Nanobody recognition of an ABM domain-containing protein

The target was an ABM domain-containing protein from Alphaproteobacteria.

Target sequence: MAVSGDKDYADKPIGYYRLKERMLTEIITVLATSTLAPGVSEEEFVEASDQFQSDFVSKQPGVLRRELLRKESGGYLEIIQFRSAEDLADVLEKEKTSEACHAYLKKILMDDTNDSGLQTCASLATYP

Starting nanobody, numbered sequentially along the chain: QVQLVESGGGLVQAGGSLRLSCTASGRTSSLAVVAWFRQAPGKERDRVSAIRLNFGVTWYHDSVKGRFTISRDNAKNTVYLQMNSLKPEDTAVYYCAAAPSPRARGSSDFKYWGQGTQVTVSS

The two are predicted to dock like this:
């Protein structure tokens, strides 16, 4: 599209474009809660997670960090940190054909808790 | 940049059947999960069924298990909800929703929503 002037830019406040640009370049942390599918032990879950890490996640330059946690309240939390929102989208696209991702997700109950099981956050700061 | 259009709603007598369709257009390759939600007057929106598109893993709410079937036709970018043995309590607006993450579960996890289609089951 060799269109002249950007009318969308003129119709929106300056802060809108700065915030949108920050989200595209900011490190993104995704938090995903889960409960194990019936009959799945924690050991089986961690083994599937290890395989998913080895076969898929470790090969994704856009993934900076991944951690799998057992919550004290019960259930599990997966933390995945992405280099950018574009890298998040790229990884999600590639997950769709990953056998290791599929095998890992099959260990998780696909239940209907109406609370959000998925939170996408901009990472404001990371401390060692 | 995904649009979802539901169809197939209507009025049916108890014990009857309806098939809802949800057709996606736009960047449909970005979608990983499609779910059907329903909302009756005065009630919260509940997830009825869901499907992970690439591997075909399905889920059903207990209230519809054995009566409803979710399926997909990837060639048509369409997900169906076959609703059999309908009851008056199935009366609701049914919404198709879709998400790019295969981890999506609750309504706030779904990025794209259709406009809804009314299903009315008379006794």
């Amino acid at each position: 599209m060799a269109v002249s002037g950007d009318k969308d830019y003129a119709d929106k406040p300056i802060g809108y474009y700065r915030l949108k640009e920050r989200m595209l370049t900011e490190i993104i942390t995704v938090l995903a809660t889960s409960t194990l599918a019936p009959g799945v032990s924690e050991e089986e879950f961690v083994e599937a997670s290890d395989q998913f890490q080895s076969d898929f996640v470790s090969k994704q330059p856009g993934v900076l960090r991944r951690e799998l946690l057992r919550k004290e309240s019960g259930g599990y939390l997966e933390i995945i940190q992405f280099r950018s929102a574009e890298d998040l989208a790229d990884v999600l696209e590639k997950e769709k054909t990953s056998e290791a991702c599929h095998a890992y997700l099959k260990k998780i109950l696909m239940d209907d808790t109406n609370d959000s099981g998925l939170q996408t956050c901009a990472s404001l700061a990371t401390y060692p | 940049q995904v649009q979802l259009v539901e169809s197939g709603g209507g009025l049916v007598q108890a014990g009857g059947s309806l098939r809802l369709s949800c057709t996606a257009s736009g960047r449909t390759s970005s979608l990983a999960v499609v779910a059907w939600f329903r909302q009756a007057p005065g009630k919260e929106r509940d997830r009825v069924s869901a499907i992970r598109l690439n591997f075909g893993v399905t889920w059903y709410h207990d209230s519809v298990k054995g009566r409803f079937t979710i399926s997909r036709d990837n060639a048509k970018n369409t997900v169906y909800l076959q609703m059999n043995s309908l009851k008056p309590e199935d009366t609701a607006v049914y919404y198709c929703a879709a998400a790019p993450s295969p981890r999506a579960r609750g309504s706030s996890d779904f990025k794209y929503w259709g406009q809804g289609t009314q299903v009315t089951v008379s006794s």

All structures and outcomes described here were computed from models of the interface, not measured.

The first design combined Ser101→Ala and Arg103→His in the nanobody's CDR3. Ser101 had rested against the target's Leu92, while Arg103 lay on target Ala32 and Leu118 and formed salt bridges with Glu78 and Glu95. The design ranked far worse, and the starting nanobody remained the template. Ala101 only grazed the target, and His103 met target Leu105 and Leu118 but made no salt bridges. The smaller side chains probably offered too little in return for the lost charge pairing.

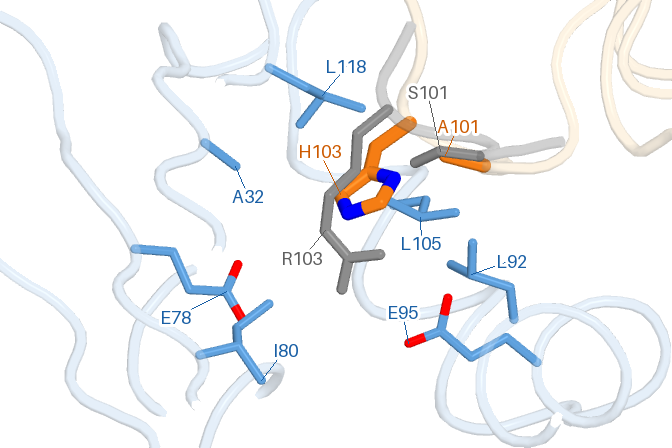
Arg103→His and Ser101→Ala near target Glu78, Leu92, Glu95 and Leu118, with old side chains in gray, new ones in orange and target residues in blue. Only one of the repeated predictions is pictured each time, with dashes for its possible hydrogen bonds; the text follows the consensus of the predictions, so the two can differ.

The second design joined Asn54→Asp in CDR2 to Pro102→Val and Arg103→Trp. Asn54 had hydrogen-bonded to the backbone of target Lys96, Pro102 had touched target Leu105, and Arg103 had paired with the glutamates. The modelled interface improved, and this became the template. Asp54 lay against target Lys96 and Thr97, and Val102 reached Glu95 and Lys96 as well as Leu105. Trp103 hydrogen-bonded to target Glu95 and settled among Tyr104, Leu105, Ile108 and Leu118. Covering this hydrophobic patch plausibly outweighed the salt bridges, though the other substitutions may have contributed.

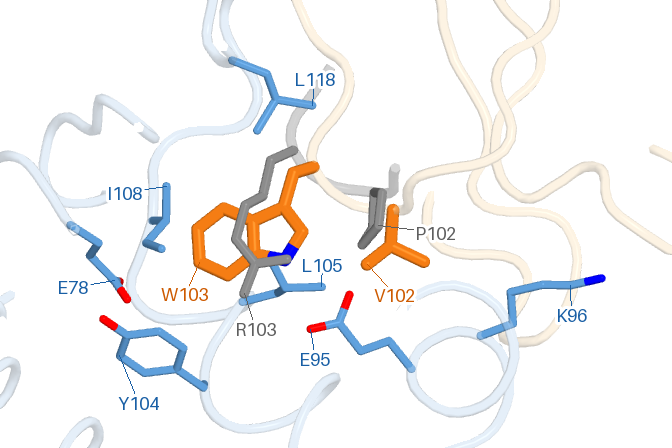
Arg103→Trp and Pro102→Val beside target Glu95, Lys96, Tyr104, Leu105, Ile108 and Leu118.

Val57→Asp in CDR2 came next, with Lys111→Asp in CDR3. Val57 had leaned on target His102, whereas Lys111 had no lasting contact. The pair came out ahead in the prediction and was carried forward. Asp57 added a hydrogen bond to target His102, and the nanobody's Asp54 now formed a salt bridge with target Lys96. The new Asp111 made no steady contact, so the better polar pairing in CDR2 was the likelier explanation.

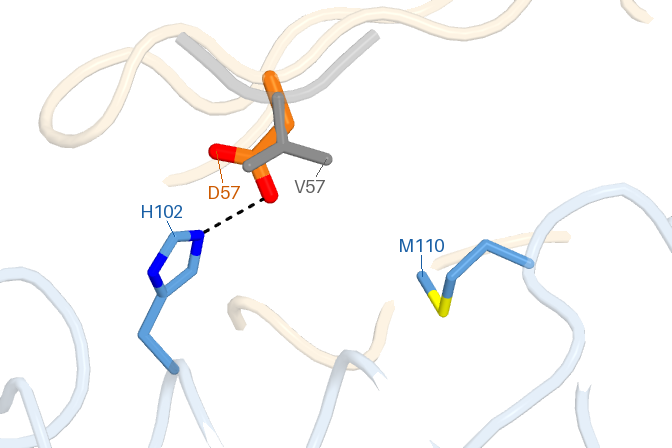
Val57→Asp near target His102 and Met110.

The fourth design carried Trp59→Met, Val102→Tyr and Trp103→Phe. Trp59 had covered target Met110, Val102 had touched target Glu95, Lys96 and Leu105, and Trp103 had occupied the hydrophobic patch. A large predicted loss followed, and the template stood. Met59 and Tyr102 kept their predecessors' partners, while Phe103 stayed on the patch but lost target Tyr104 and the bond to Glu95. CDR2 also lost touch with target Thr97, suggesting a disturbed fit that could not be traced to one substitution.

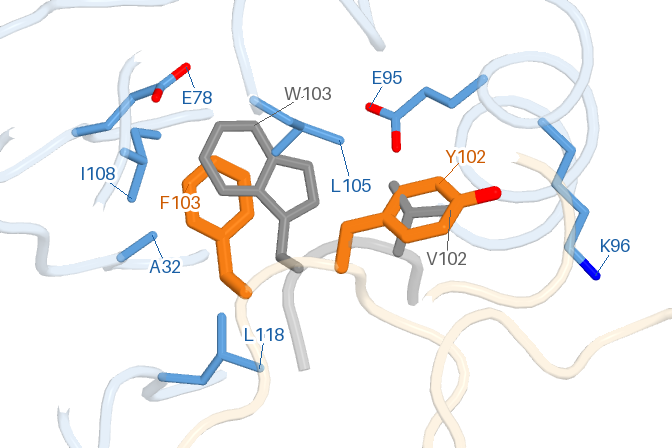
Trp103→Phe and Val102→Tyr near target Glu95, Lys96, Leu105, Ile108 and Leu118.

Phe55→Leu in CDR2 was then paired with Gly106→Tyr in CDR3. Phe55 had spread across target Lys96, Thr97, Ser98, Glu99 and His102, while Gly106 merely brushed target Thr113. By the model, this design was less likely to bind, and it was set aside. Leu55 retained only target Thr97 and His102. Tyr106 made new contacts along the target loop from Asp112 to Gly117, but these apparently could not replace the broad face of the phenyl ring.

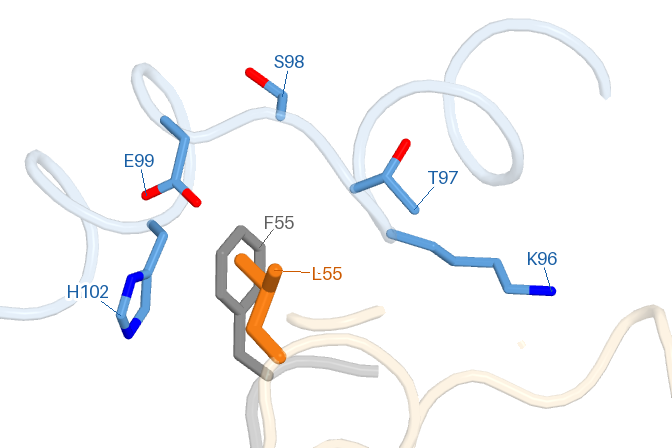
Phe55→Leu beside target Lys96, Thr97, Ser98, Glu99 and His102.

The sixth design introduced Ala104→Phe and Arg105→Tyr in CDR3. Ala104 had scarcely reached the target, whereas Arg105 lay on target Met110 and hydrogen-bonded to the backbone of Thr33 and Asp112. It ranked worse and was dropped. Both new rings touched target Met110, and Tyr105 kept the bond to Thr33 but not that to Asp112. The nanobody's Trp103 also lost its bond to target Glu95. Arginine's long, branched hydrogen-bond donor probably suited this backbone better than a ring did.

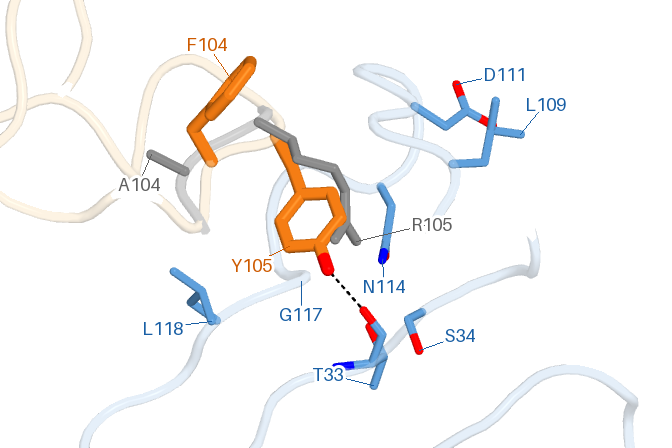
Arg105→Tyr and Ala104→Phe near target Thr33, Asn114, Gly117 and Leu118.

Arg52→Ala and Asp54→Tyr altered CDR2, where Arg52 had touched target Leu105 and Asp54 had paired with target Lys96. The ranking hardly moved, and the template was retained. Ala52 made no steady contact and Tyr54 touched only target Thr97, but the nanobody's Trp103 gained contacts with target Phe52, Glu95 and Cys101. Those gains may have offset the losses, and neither original side chain appeared indispensable.

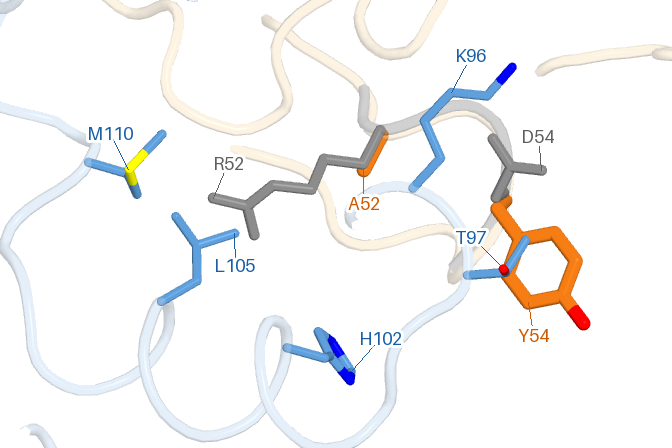
Asp54→Tyr and Arg52→Ala near target Lys96, Thr97 and Leu105.

The eighth design made Ser108→Glu and Asp109→His in CDR3. Ser108 had hydrogen-bonded to the backbone of target Ser116, and Asp109 had rested on target Leu118. The modelled interface deteriorated, so neither was kept. The new residues touched the same partners, but that hydrogen bond disappeared, as did the contact between nanobody Trp103 and target Leu118. Larger side chains may have fitted poorly at this edge.

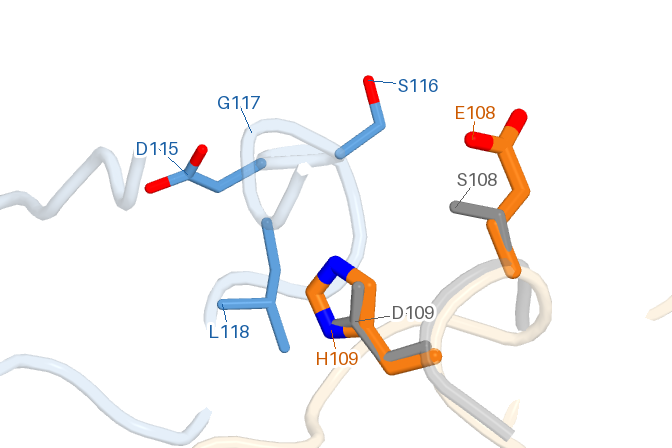
Asp109→His and Ser108→Glu beside target Ser116, Gly117 and Leu118.

Ser29→Lys in CDR1 accompanied Pro100→Leu in CDR3. Ser29 had made a backbone hydrogen bond to target Lys96, and Pro100 had grazed target Leu92. The prediction was essentially unchanged, as was the template. Lys29 preserved the bond and Leu100 remained marginal, presumably because a main-chain contact can survive a change of side chain.

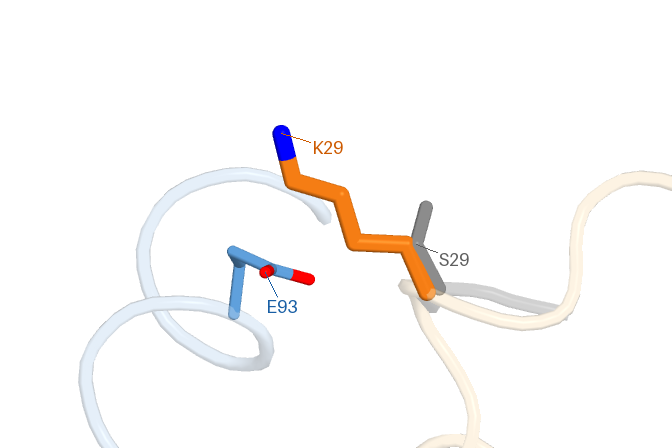
Ser29→Lys near target Glu93.

The tenth design contained Asp54→Pro and Val102→Leu, replacing two nanobody residues that both touched target Lys96. It came out behind in the prediction and was discarded. Pro54 made no salt bridge, Leu102 no longer reached Lys96, and the nanobody's Phe55 lost target Thr97 and Ser98. Since Tyr54 had been tolerated without the salt bridge, a proline-constrained loop or a poorer fit at position 102 seemed the likelier cause.

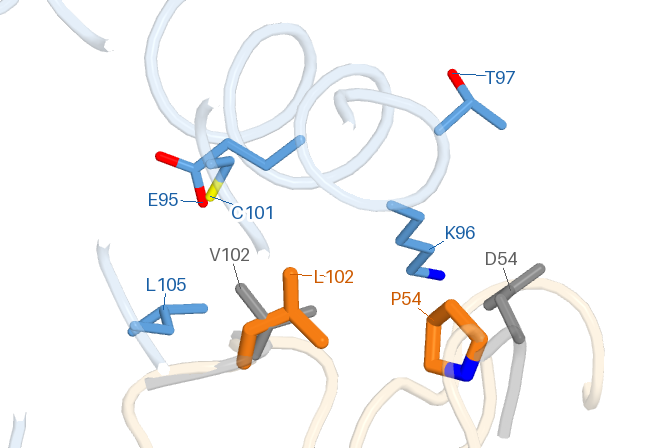
Val102→Leu and Asp54→Pro near target Glu95, Lys96, Thr97 and Leu105.

Leu31→Phe in CDR1 was tried with Pro100→Ile. Leu31 had bonded through its backbone to target Lys96, and Pro100 had lain at the fringe of target Leu92. The design ranked about level with the template and did not replace it. Ile100 sat more firmly on Leu92, while Phe31 lost the backbone bond, changes that may have cancelled.

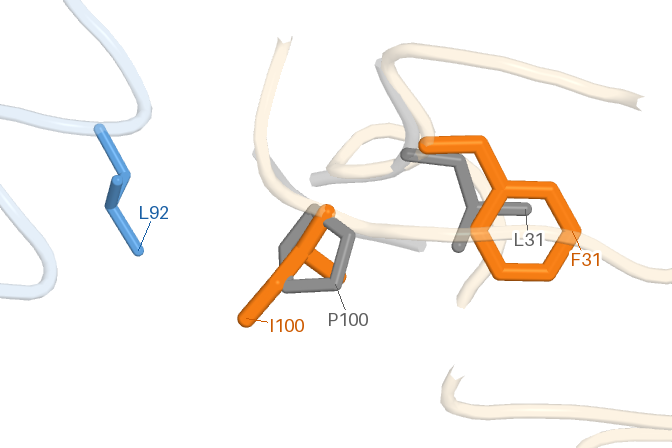
Pro100→Ile and Leu31→Phe near target Leu92.

The twelfth design made Asp54→Asn and Asp57→Thr, neutralizing the CDR2 partners of target Lys96 and His102. The result was a predicted loss, and both aspartates stayed. Asn54 still touched Lys96 without a salt bridge, and Thr57 only skimmed His102. Together with the third design, this suggested that a carboxylate suited position 57.

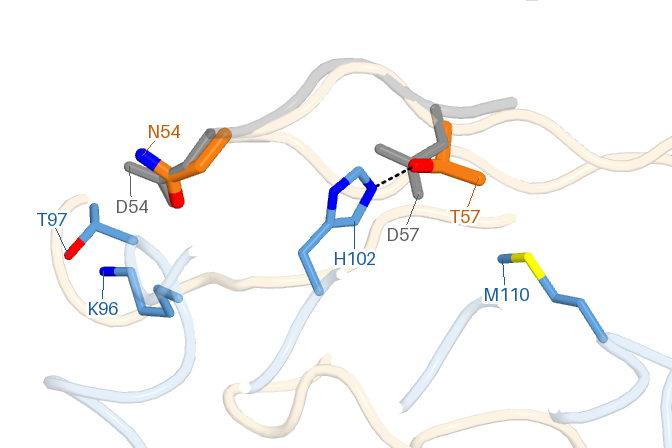
Asp54→Asn and Asp57→Thr near target Lys96, Thr97 and His102.

Phe55→His was then combined with Gly106→Tyr, again replacing the ring that spanned target Lys96 to His102 and the glycine near target Thr113. The design ranked worse and was not adopted. His55 hydrogen-bonded to target Glu99 and the Lys96 backbone but packed less widely, and Tyr106 bonded to target Asp112. Polar bonds may have been a poor exchange for nonpolar coverage, although Tyr106, shared with the fifth design, could equally have been responsible.

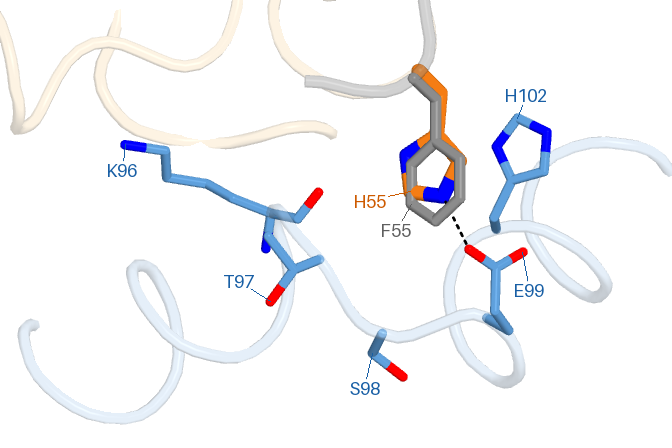
Phe55→His beside target Lys96, Thr97, Glu99 and His102.

The fourteenth design carried Arg105→Asn and Asp109→Tyr. Arg105 had bridged the backbone of target Thr33 and Asp112, and Asp109 had touched target Leu118. The modelled interface deteriorated sharply, and the template held. Tyr109 bonded to the backbone of target Leu118, but Asn105 made only glancing contact and the nanobody shifted on the target. Asparagine was probably too short to serve as an anchor.

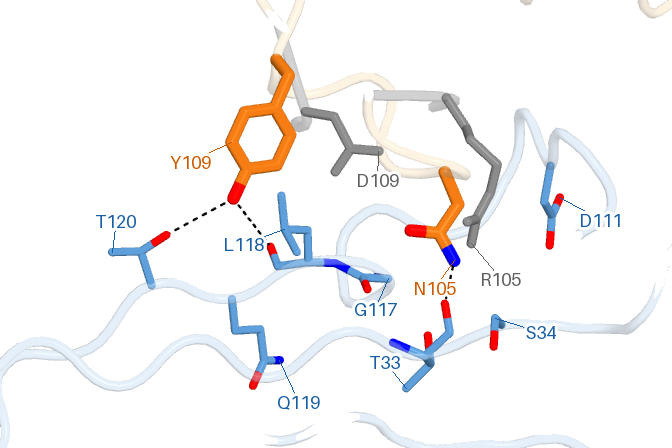
Arg105→Asn and Asp109→Tyr near target Thr33, Gly117 and Leu118.

Ser29→Tyr and Ala32→Arg changed CDR1, where Ser29 had bonded to target Lys96 and Ala32 had lain against it. The model judged this design much less likely to bind, and it was dropped. Arg32 gained a salt bridge with target Glu93 but placed a positive charge beside Lys96. The nanobody's bonds to that lysine from positions 29, 31 and 54 all vanished, which pointed to repulsion or crowding.

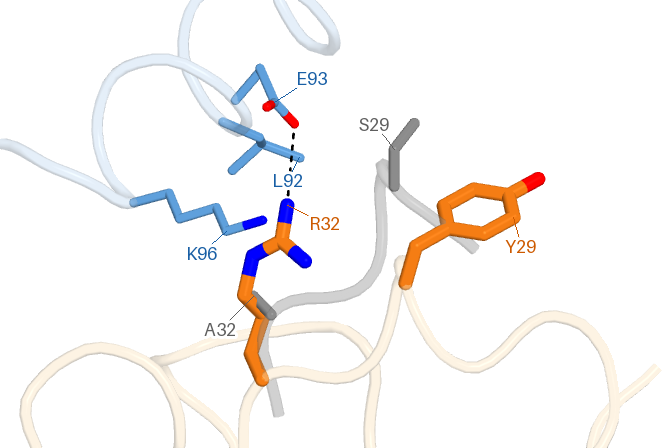
Ala32→Arg and Ser29→Tyr near target Leu92, Glu93 and Lys96.

The sixteenth design paired Arg52→Leu with Trp103→Phe. Arg52 had touched target Leu105, and Trp103 had covered the surrounding patch while bonding to target Glu95. A predicted gain made this the new template. Leu52 kept the Leu105 contact, and the nanobody's Trp59 joined it. Phe103 gave up the hydrogen bond but met target Cys101, Tyr104, Leu105, Ile108 and Leu118. A more uniformly nonpolar cluster probably helped, and the fourth design's loss now seemed to owe more to Met59 or Tyr102.

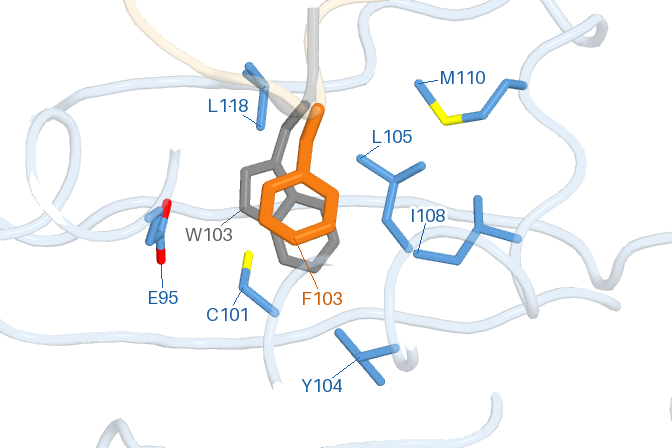
Trp103→Phe among target Cys101, Tyr104, Leu105, Ile108 and Leu118.

Phe55→Val was tried with Ser101→Ile. Phe55 had covered the target surface from Lys96 to His102, and Ser101 had lightly touched target Leu92 and Leu118. The design fell far behind in the prediction and was not kept. Ile101 packed against both leucines, but Val55 reached only target His102, to which the nanobody's Asp57 no longer bonded. Framework Arg47 also lost its salt bridge with target Asp111. The missing ring was a likely cause, though the bulkier Ile101 may have shared in it.

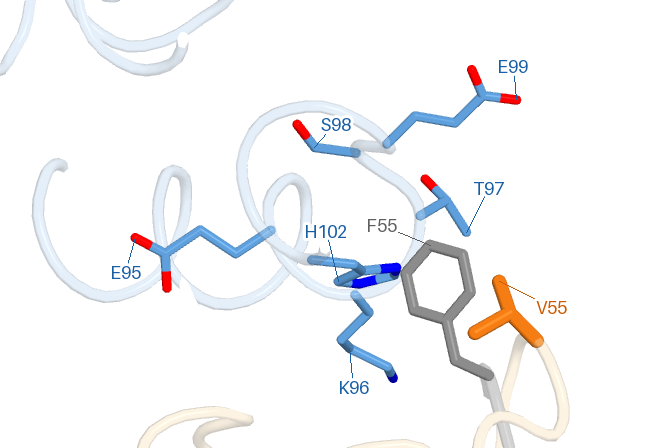
Phe55→Val beside target Lys96, Thr97, Ser98, Glu99 and His102.

The sixteenth design was the best overall, ranking far better than the start with a confidently predicted interface. It carried Arg52→Leu, Asn54→Asp, Val57→Asp, Pro102→Val, Arg103→Phe and Lys111→Asp.

Final sequence: QVQLVESGGGLVQAGGSLRLSCTASGRTSSLAVVAWFRQAPGKERDRVSAILLDFGDTWYHDSVKGRFTISRDNAKNTVYLQMNSLKPEDTAVYYCAAAPSVFARGSSDFDYWGQGTQVTVSS

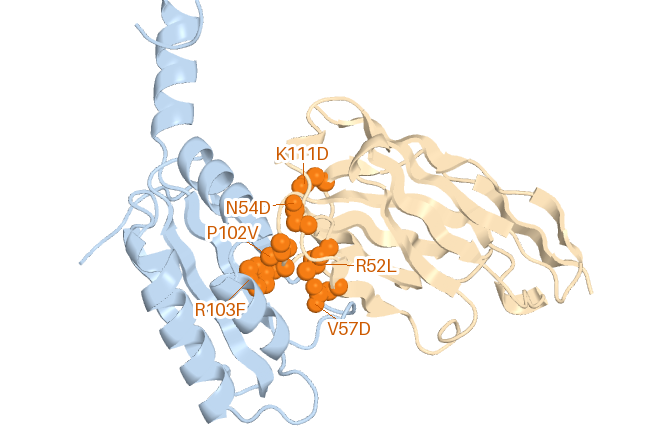
The final complex, with the target in pale blue, the nanobody in pale orange and side chains that differ from the start as orange spheres.

The predictions favored a nonpolar center on the target's patch around Leu105, supplied by phenylalanine or tryptophan at nanobody position 103 and supported by Leu52, Trp59 and a compact Val102. Around target Lys96 and His102, they favored the broad ring of Phe55, aspartate at 57 and, less strictly, aspartate at 54. Arg105 and framework Arg47 supplied long hydrogen-bond donors to the target backbone at Thr33, Met110 and Asp112, while nanobody position 100 tolerated other aliphatic residues. Designs fared worse when they placed bulk and positive charge at position 32 beside target Lys96, shrank Phe55, replaced Arg105 or enlarged positions 106, 108 and 109. Because substitutions always came in groups, each of these preferences remained an inference.